# Nanobody design against a BrnT family toxin

The target was a BrnT family toxin from Nostocales.

Target sequence: MSELRFEWDERKAKSNEQKHGVSFNEAETVFYDENARLLYDPEHSLEEDRYILLGMSASLRLLLVCHLYQESQEVIRIISARKATKREHQQYQSFLS

Starting nanobody, numbered sequentially along the chain: EVQLVESGGGLVQPGGSLRLSCTTSTSLRPIIEIGWYRQAPGKQRELVASIAVYRITNYADSMKGRFTISRDNARNTVFLEMNNLTTEDTAVYYCNAAIATDSFDPDHYWGQGTQVTVSS

Folding the sequences together gives this model.
Amino acid sequence: MSELRFEWDERKAKSNEQKHGVSFNEAETVFYDENARLLYDPEHSLEEDRYILLGMSASLRLLLVCHLYQESQEVIRIISARKATKREHQQYQSFLS
Amino acid sequence: EVQLVESGGGLVQPGGSLRLSCTTSTSLRPIIEIGWYRQAPGKQRELVASIAVYRITNYADSMKGRFTISRDNARNTVFLEMNNLTTEDTAVYYCNAAIATDSFDPDHYWGQGTQVTVSS
Repeated sequence: MSELRFEWDERKAKSNEQKHGVSFNEAETVFYDENARLLYDPEHSLEEDRYILLGMSASLRLLLVCHLYQESQEVIRIISARKATKREHQQYQSFLS
Repeated sequence: EVQLVESGGGLVQPGGSLRLSCTTSTSLRPIIEIGWYRQAPGKQRELVASIAVYRITNYADSMKGRFTISRDNARNTVFLEMNNLTTEDTAVYYCNAAIATDSFDPDHYWGQGTQVTVSS
């Protein structure tokens, strides 16, 4: 199993951490949650496939991670990350049953 | 909107091996998970193995160590290598693709199935 590759804009990572309290280093750990759920954002996917991943980080926080995935390069580009809302926690719990 | 074609089924003796293939057509929406389910006569369809877009693999506990799922992205093909087969593995094996939607509930597409029969 190959390792996942991640990239991001460091300025955006810094502003995201200031705004949301989530580092992109923590956000990448969500991609290893076996129970994570993925949606495809068609409104923002006109030029690049944009996804939102809902899952548990290695620090045991439920996060939403907005990212792009380029299958040809097998690289995940993290755009933003934030903590899940109470509603999103309920959604995640409903998928575990 | 996605077509799945399975192949590789057949008759095999107990202890034998088979390799199933599932080839997918091109999809306008991303395929986020693809894998194998099986259904024996009189039983419910059950997960065998799947692989997600980020190469996260899932196996049913009873299949762990005997079956291996892999993907060849260049050929739009997913493989299931089955080893140490027993008569309890006799079933129709179906390929399933989960297609991304704008929710956390994907759309699922199924192939027609391929018969695997384990008999002496």

All structures and binding outcomes described here were inferred by computation, not measured.

## Step 1: D102G and D105A

With D102G and D105A in CDR3, the modelled interface improved, and both were carried forward. Position 105 traded a salt bridge with target R37 for nonpolar contact with target F95, while position 102 left target P42. Binder R29 gained a salt bridge to target D49 and a backbone hydrogen bond to target Y51. These gains may have outweighed the losses, which included binder T101's backbone bond to target Y40.

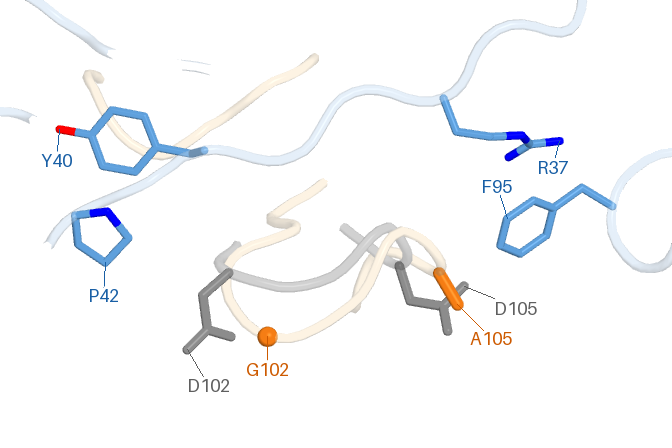
D102G and D105A near target R37, Y40, P42 and F95, with old side chains gray, new ones orange and target residues blue. These views use one predicted model apiece and draw its polar contacts as dashes; the text counts only contacts that most of the models share.

## Step 2: R29I and F104Y

After R29I in CDR1 and F104Y in CDR3, the modelled interface deteriorated sharply, and the pair was dropped. No reliable binding pose emerged. Isoleucine could not supply arginine's salt bridge to target D49, and tyrosine's hydroxyl may have suited the largely nonpolar patch of target L38, L39, I52, L54 and F95 poorly.

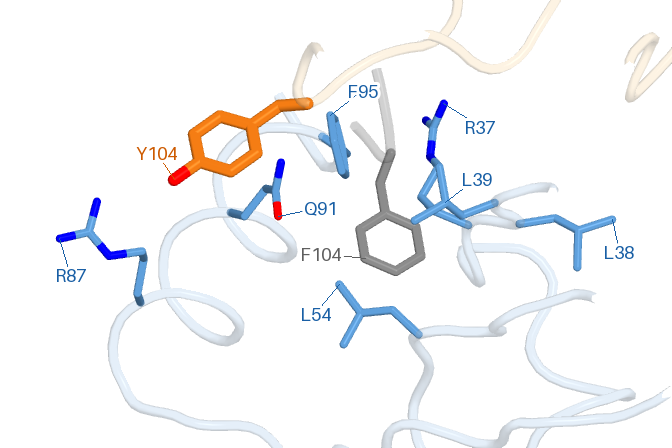
F104Y, laid onto the earlier design's pose, with target R37, L39, L54 and F95.

## Step 3: V53M and F104Y

Pairing V53M in CDR2 with F104Y made the modelled interface deteriorate greatly, so neither was kept. Methionine retained valine's partners, target L38, Y51 and Y69, but tyrosine lost target R37, L38 and I52. Binder R29 also lost its links to target D49 and Y51, suggesting that the larger side chains shifted the fit.

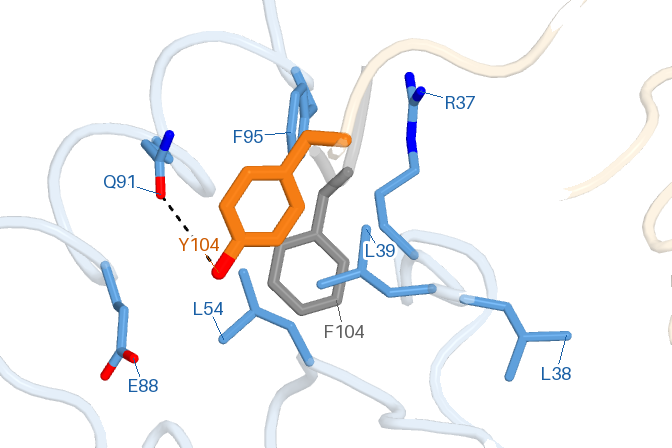
F104Y among target R37, L38, L39, L54 and F95.

## Step 4: I56Y and S103G

I56Y in CDR2 and S103G in CDR3 left the modelled interface essentially unchanged and were not adopted. Tyrosine reached target M1 and L4, where isoleucine had no stable contact, and position 103 still only grazed target L39. The added contact brought no evident net benefit.

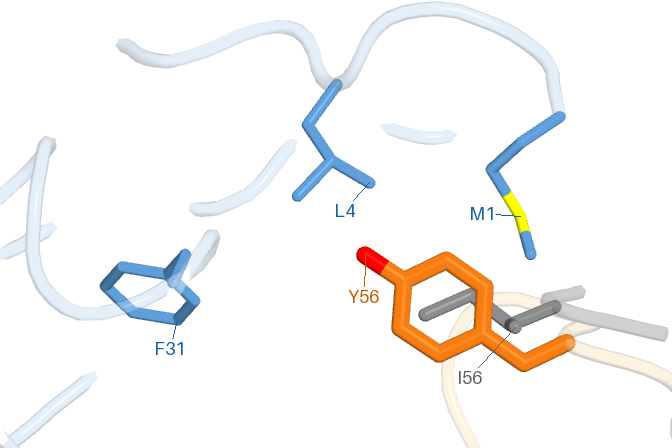
I56Y beside target M1, L4 and F31.

## Step 5: A100L and S103Y

The CDR3 mutations A100L and S103Y caused a large deterioration of the modelled interface and were discarded. The variant could not be placed with confidence. Alanine had rested against target L39 while its backbone bonded to target Y40, an arrangement that either bulky replacement might have crowded.

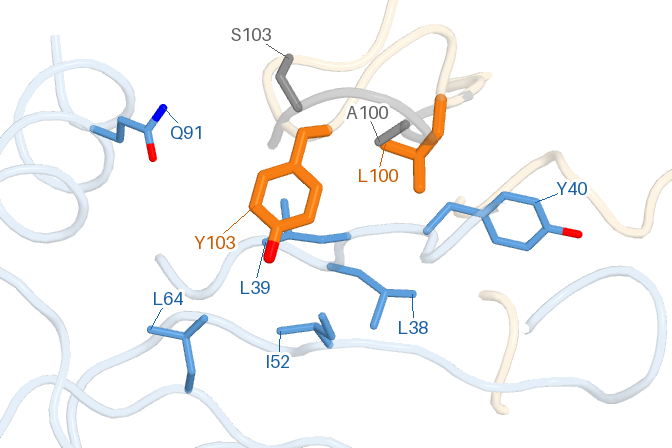
A100L and S103Y with target L38, L39, Y40 and Q91.

## Step 6: I32F and T101I

With I32F in CDR1 and T101I in CDR3, the modelled interface deteriorated markedly, and the best design so far stood. Phenylalanine touched target R37 as well as L38, position 101 moved from target Y40 to P42, and binder R55 lost contact with target E74. These modest shifts did not clearly explain so large a decline.

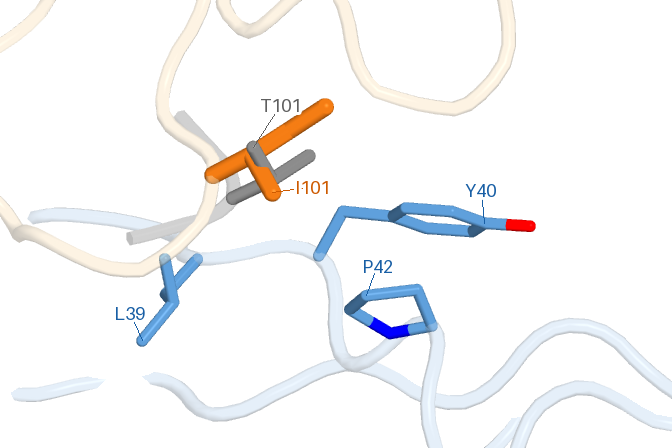
T101I near target L39, Y40 and P42.

## Step 7: I32S and A100Y

I32S and A100Y made the modelled interface deteriorate severely and were set aside. Serine formed a hydrogen bond to the backbone of target L38, and tyrosine one to target R37. However, position 100 lost its backbone bond to target Y40, and binder F104 lost target L38 and I52. The new polar contacts apparently could not compensate.

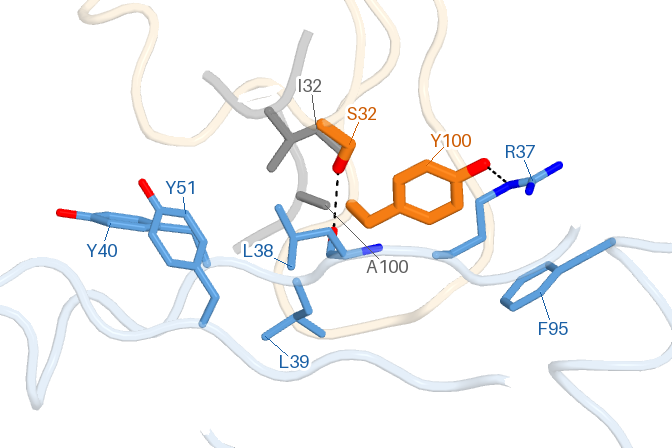
A100Y and I32S with target R37, L38, L39 and Y40.

## Step 8: S103I and A105L

Under S103I and A105L, the modelled interface deteriorated, so neither was retained. Position 103 still just brushed target L39, and position 105 still lay against target F95. The extra hydrophobic bulk found no new partners, and the contacts left the decline unexplained.

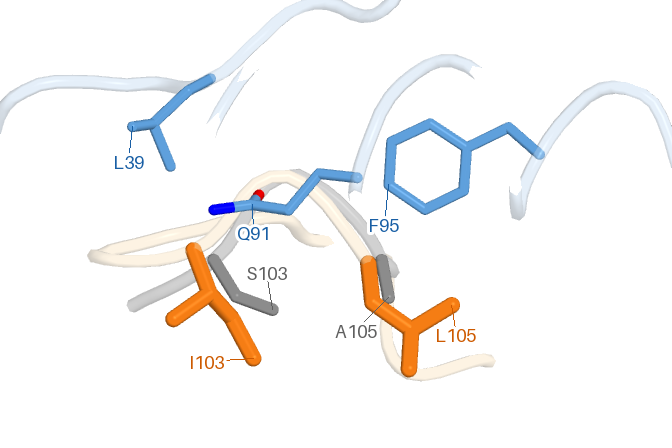
A105L and S103I near target L39, Q91 and F95.

## Step 9: A52G and N58D

The CDR2 mutations A52G and N58D improved the modelled interface and entered the best design so far. Neither position contacted the target consistently, before or after. Binder framework residue N73 gained packing against target E71, while binder R55 lost its packing against target E74. The benefit was presumably indirect, perhaps through loop shape.

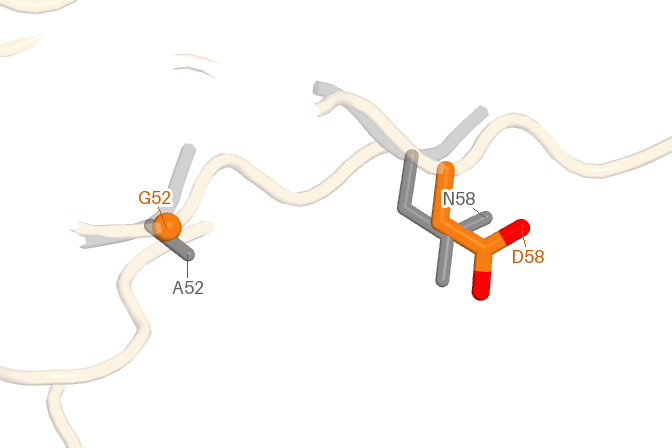
A52G and N58D, with no target residue close enough to draw.

## Step 10: Y54H and F104Y

When Y54H in CDR2 accompanied F104Y, the modelled interface deteriorated, and both were dropped. Histidine preserved the contacts with target F31, L38, H67, Y69 and I76, including the hydrogen bond to H67. Position 104 lost only target I52. Either the smaller ring or the added hydroxyl could have been responsible.

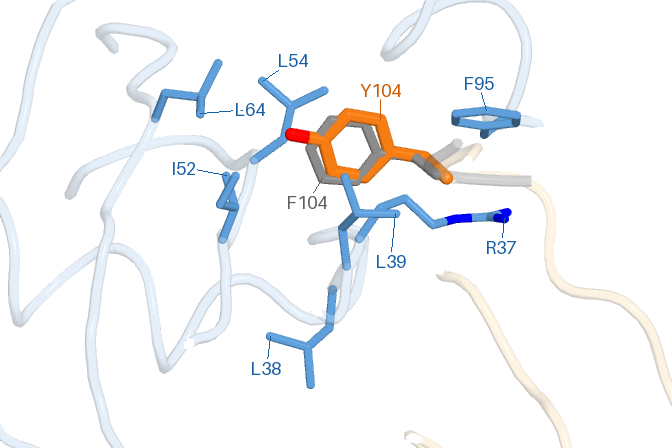
F104Y among target L38, L39, I52, L54 and F95.

## Step 11: V53L and Y54L

V53L and Y54L brought a steep deterioration of the modelled interface and were rejected. Binder position 53 kept its partners, but position 54 lost target L38 and H67, hydrogen bond included. Leucine lacked both a flat ring and a polar group, which plausibly mattered in this aromatic part of the target.

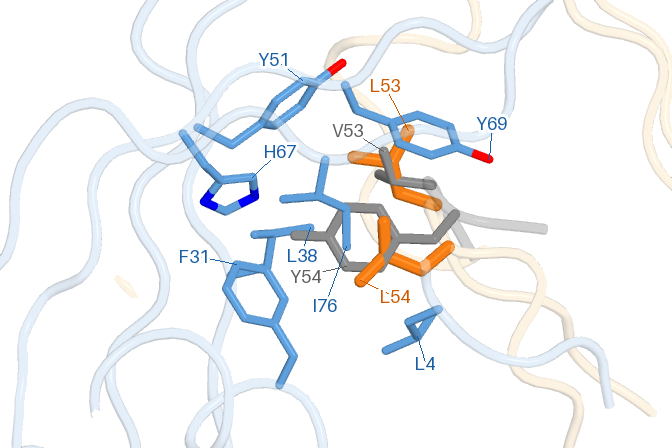
Y54L and V53L with target F31, L38, H67, Y69 and I76.

## Step 12: I32Y and A100R

Following I32Y and A100R, the modelled interface deteriorated heavily, leaving the best design so far in place. Tyrosine hardly reached target L38. Arginine kept the backbone bond to target Y40 but put a positive charge near target R37, probably causing repulsion. Binder F104 lost target I52, and binder A105 lost target F95.

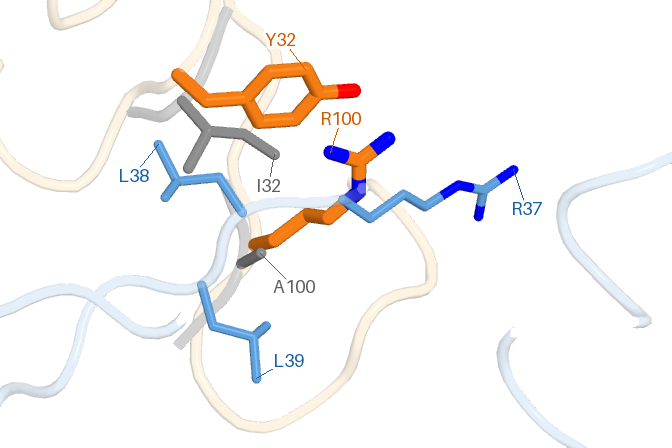
A100R and I32Y beside target R37, L38 and L39.

## Step 13: I99Q and T101I

With I99Q and T101I in CDR3, the modelled interface improved, and both were kept. Position 99 had no lasting target contact in either form. Position 101 moved from target Y40 to the nonpolar ring of P42, and binder G102 gained a backbone hydrogen bond with target Y40, possibly securing the loop along that strand. Since step 6 also included T101I, I32F became the likelier cause of that decline, although the backgrounds differed.

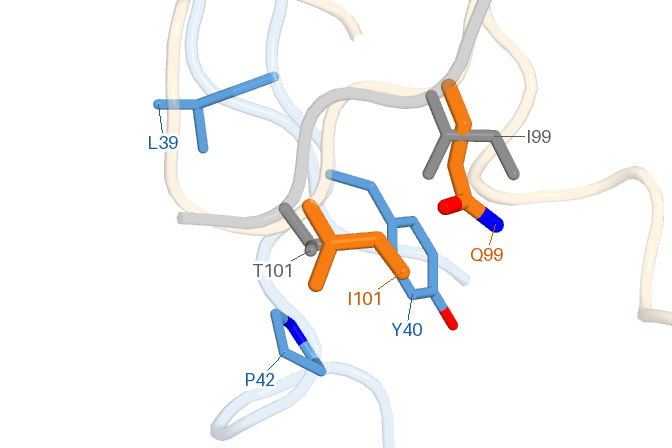
T101I and I99Q near target L39, Y40 and P42.

## Step 14: R55E and A100P

R55E in CDR2 and A100P in CDR3 made the modelled interface deteriorate sharply and were discarded. Arginine had by now formed a salt bridge with target E71, whereas glutamate sat near the like-charged target E74. Proline kept its own backbone bond to target Y40 but lost target L39, and binder G102's backbone bond disappeared. Charge repulsion and loop distortion may both have contributed.

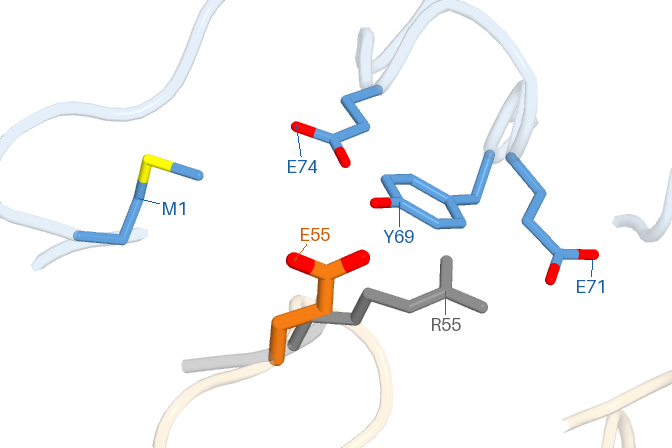
R55E with target Y69, E71 and E74.

## Step 15: P30S and A105V

After P30S in CDR1 and A105V in CDR3, the modelled interface held about level, and neither was carried forward. Serine lay against target Y40 as proline had, and valine took over alanine's contact with target F95, suggesting some tolerance for small residues at both sites.

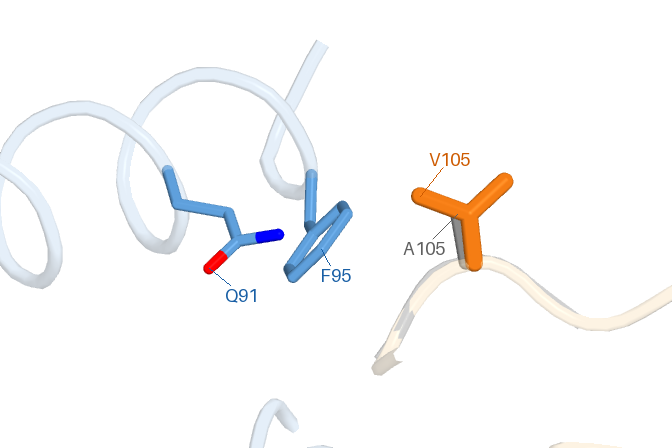
A105V beside target Q91 and F95.

## Step 16: Y54L and F104Y

Combining Y54L with F104Y made the modelled interface deteriorate, so the best design so far stayed. Tyrosine at 104 kept all of phenylalanine's partners. Leucine lost target L4 and H67, along with the hydrogen bond, which pointed to binder position 54 without isolating it.

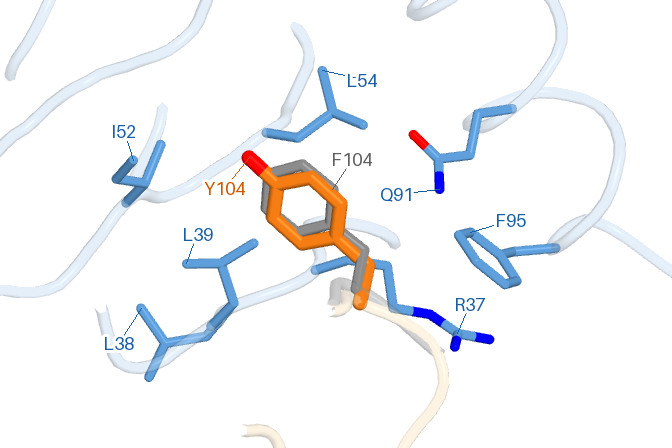
F104Y among target R37, L38, L39, I52, L54 and F95.

## Step 17: A100L and F104Y

With A100L and F104Y, the modelled interface deteriorated greatly, and the pair was rejected. Leucine only skimmed the target strand, and binder positions 100 and 102 both lost their backbone bonds to target Y40. Tyrosine exchanged target L38 and I52 for Q91. Bulk at position 100 may have pushed CDR3 away from the strand.

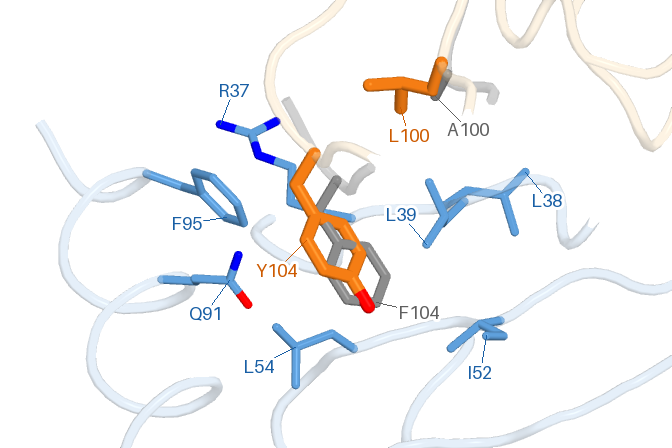
F104Y and A100L with target L38, L39, Y40, I52 and Q91.

## Step 18: Y54R and F104L

Y54R and F104L led to a severe deterioration of the modelled interface and were not kept. Arginine held only target Y69 and I76, losing L4, F31 and H67. Leucine gained target Q91 but lost L38 and I52. Binder V53, I56 and A105 also lost contacts, suggesting that one or both aromatic rings had helped seat their neighbours.

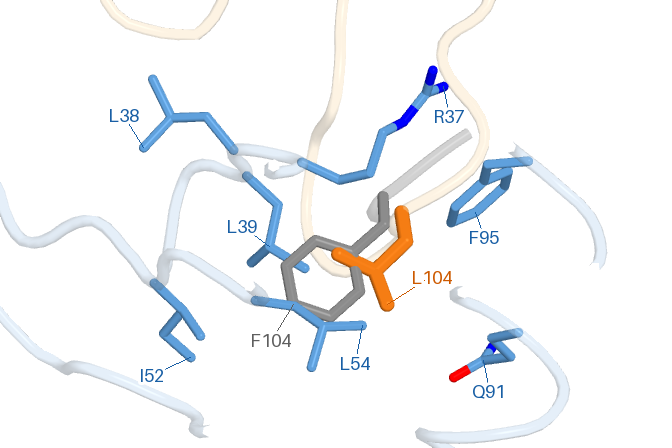
F104L among target L38, L39, I52, Q91 and F95.

## The final design

The best design overall came from step 13 and carried A52G, N58D, I99Q, T101I, D102G and D105A. Its interface was predicted with confidence and was greatly improved over the start.

Final sequence: EVQLVESGGGLVQPGGSLRLSCTTSTSLRPIIEIGWYRQAPGKQRELVASIGVYRITDYADSMKGRFTISRDNARNTVFLEMNNLTTEDTAVYYCNAAQAIGSFAPDHYWGQGTQVTVSS

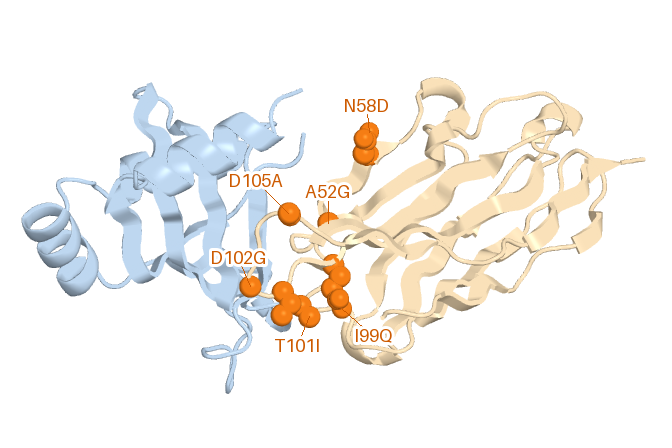
The final complex, with the target pale blue, the binder pale orange and side chains that differ from the start as orange spheres.

## What the predictions favored

The predictions favored two aromatic anchors on the binder: Y54, set among target F31, Y69 and I76 and hydrogen bonded to H67, and F104, on the nonpolar patch around target L39, I52 and F95. They also favored small binder residues, A100 and G102, whose backbones paired with target Y40, and nonpolar I101 and A105 against target P42 and F95. Compact binder I32 and V53 covered target L38, while binder R29 and R55 supplied positive charge for target D49 and E71.

Because mutations came in pairs, individual preferences remained inferences. The changes to avoid appeared to be replacing either anchor, even by F104Y, putting bulk, charge or proline at binder position 100, placing an aromatic ring at position 32, and facing target E71 and E74 with an acidic side chain.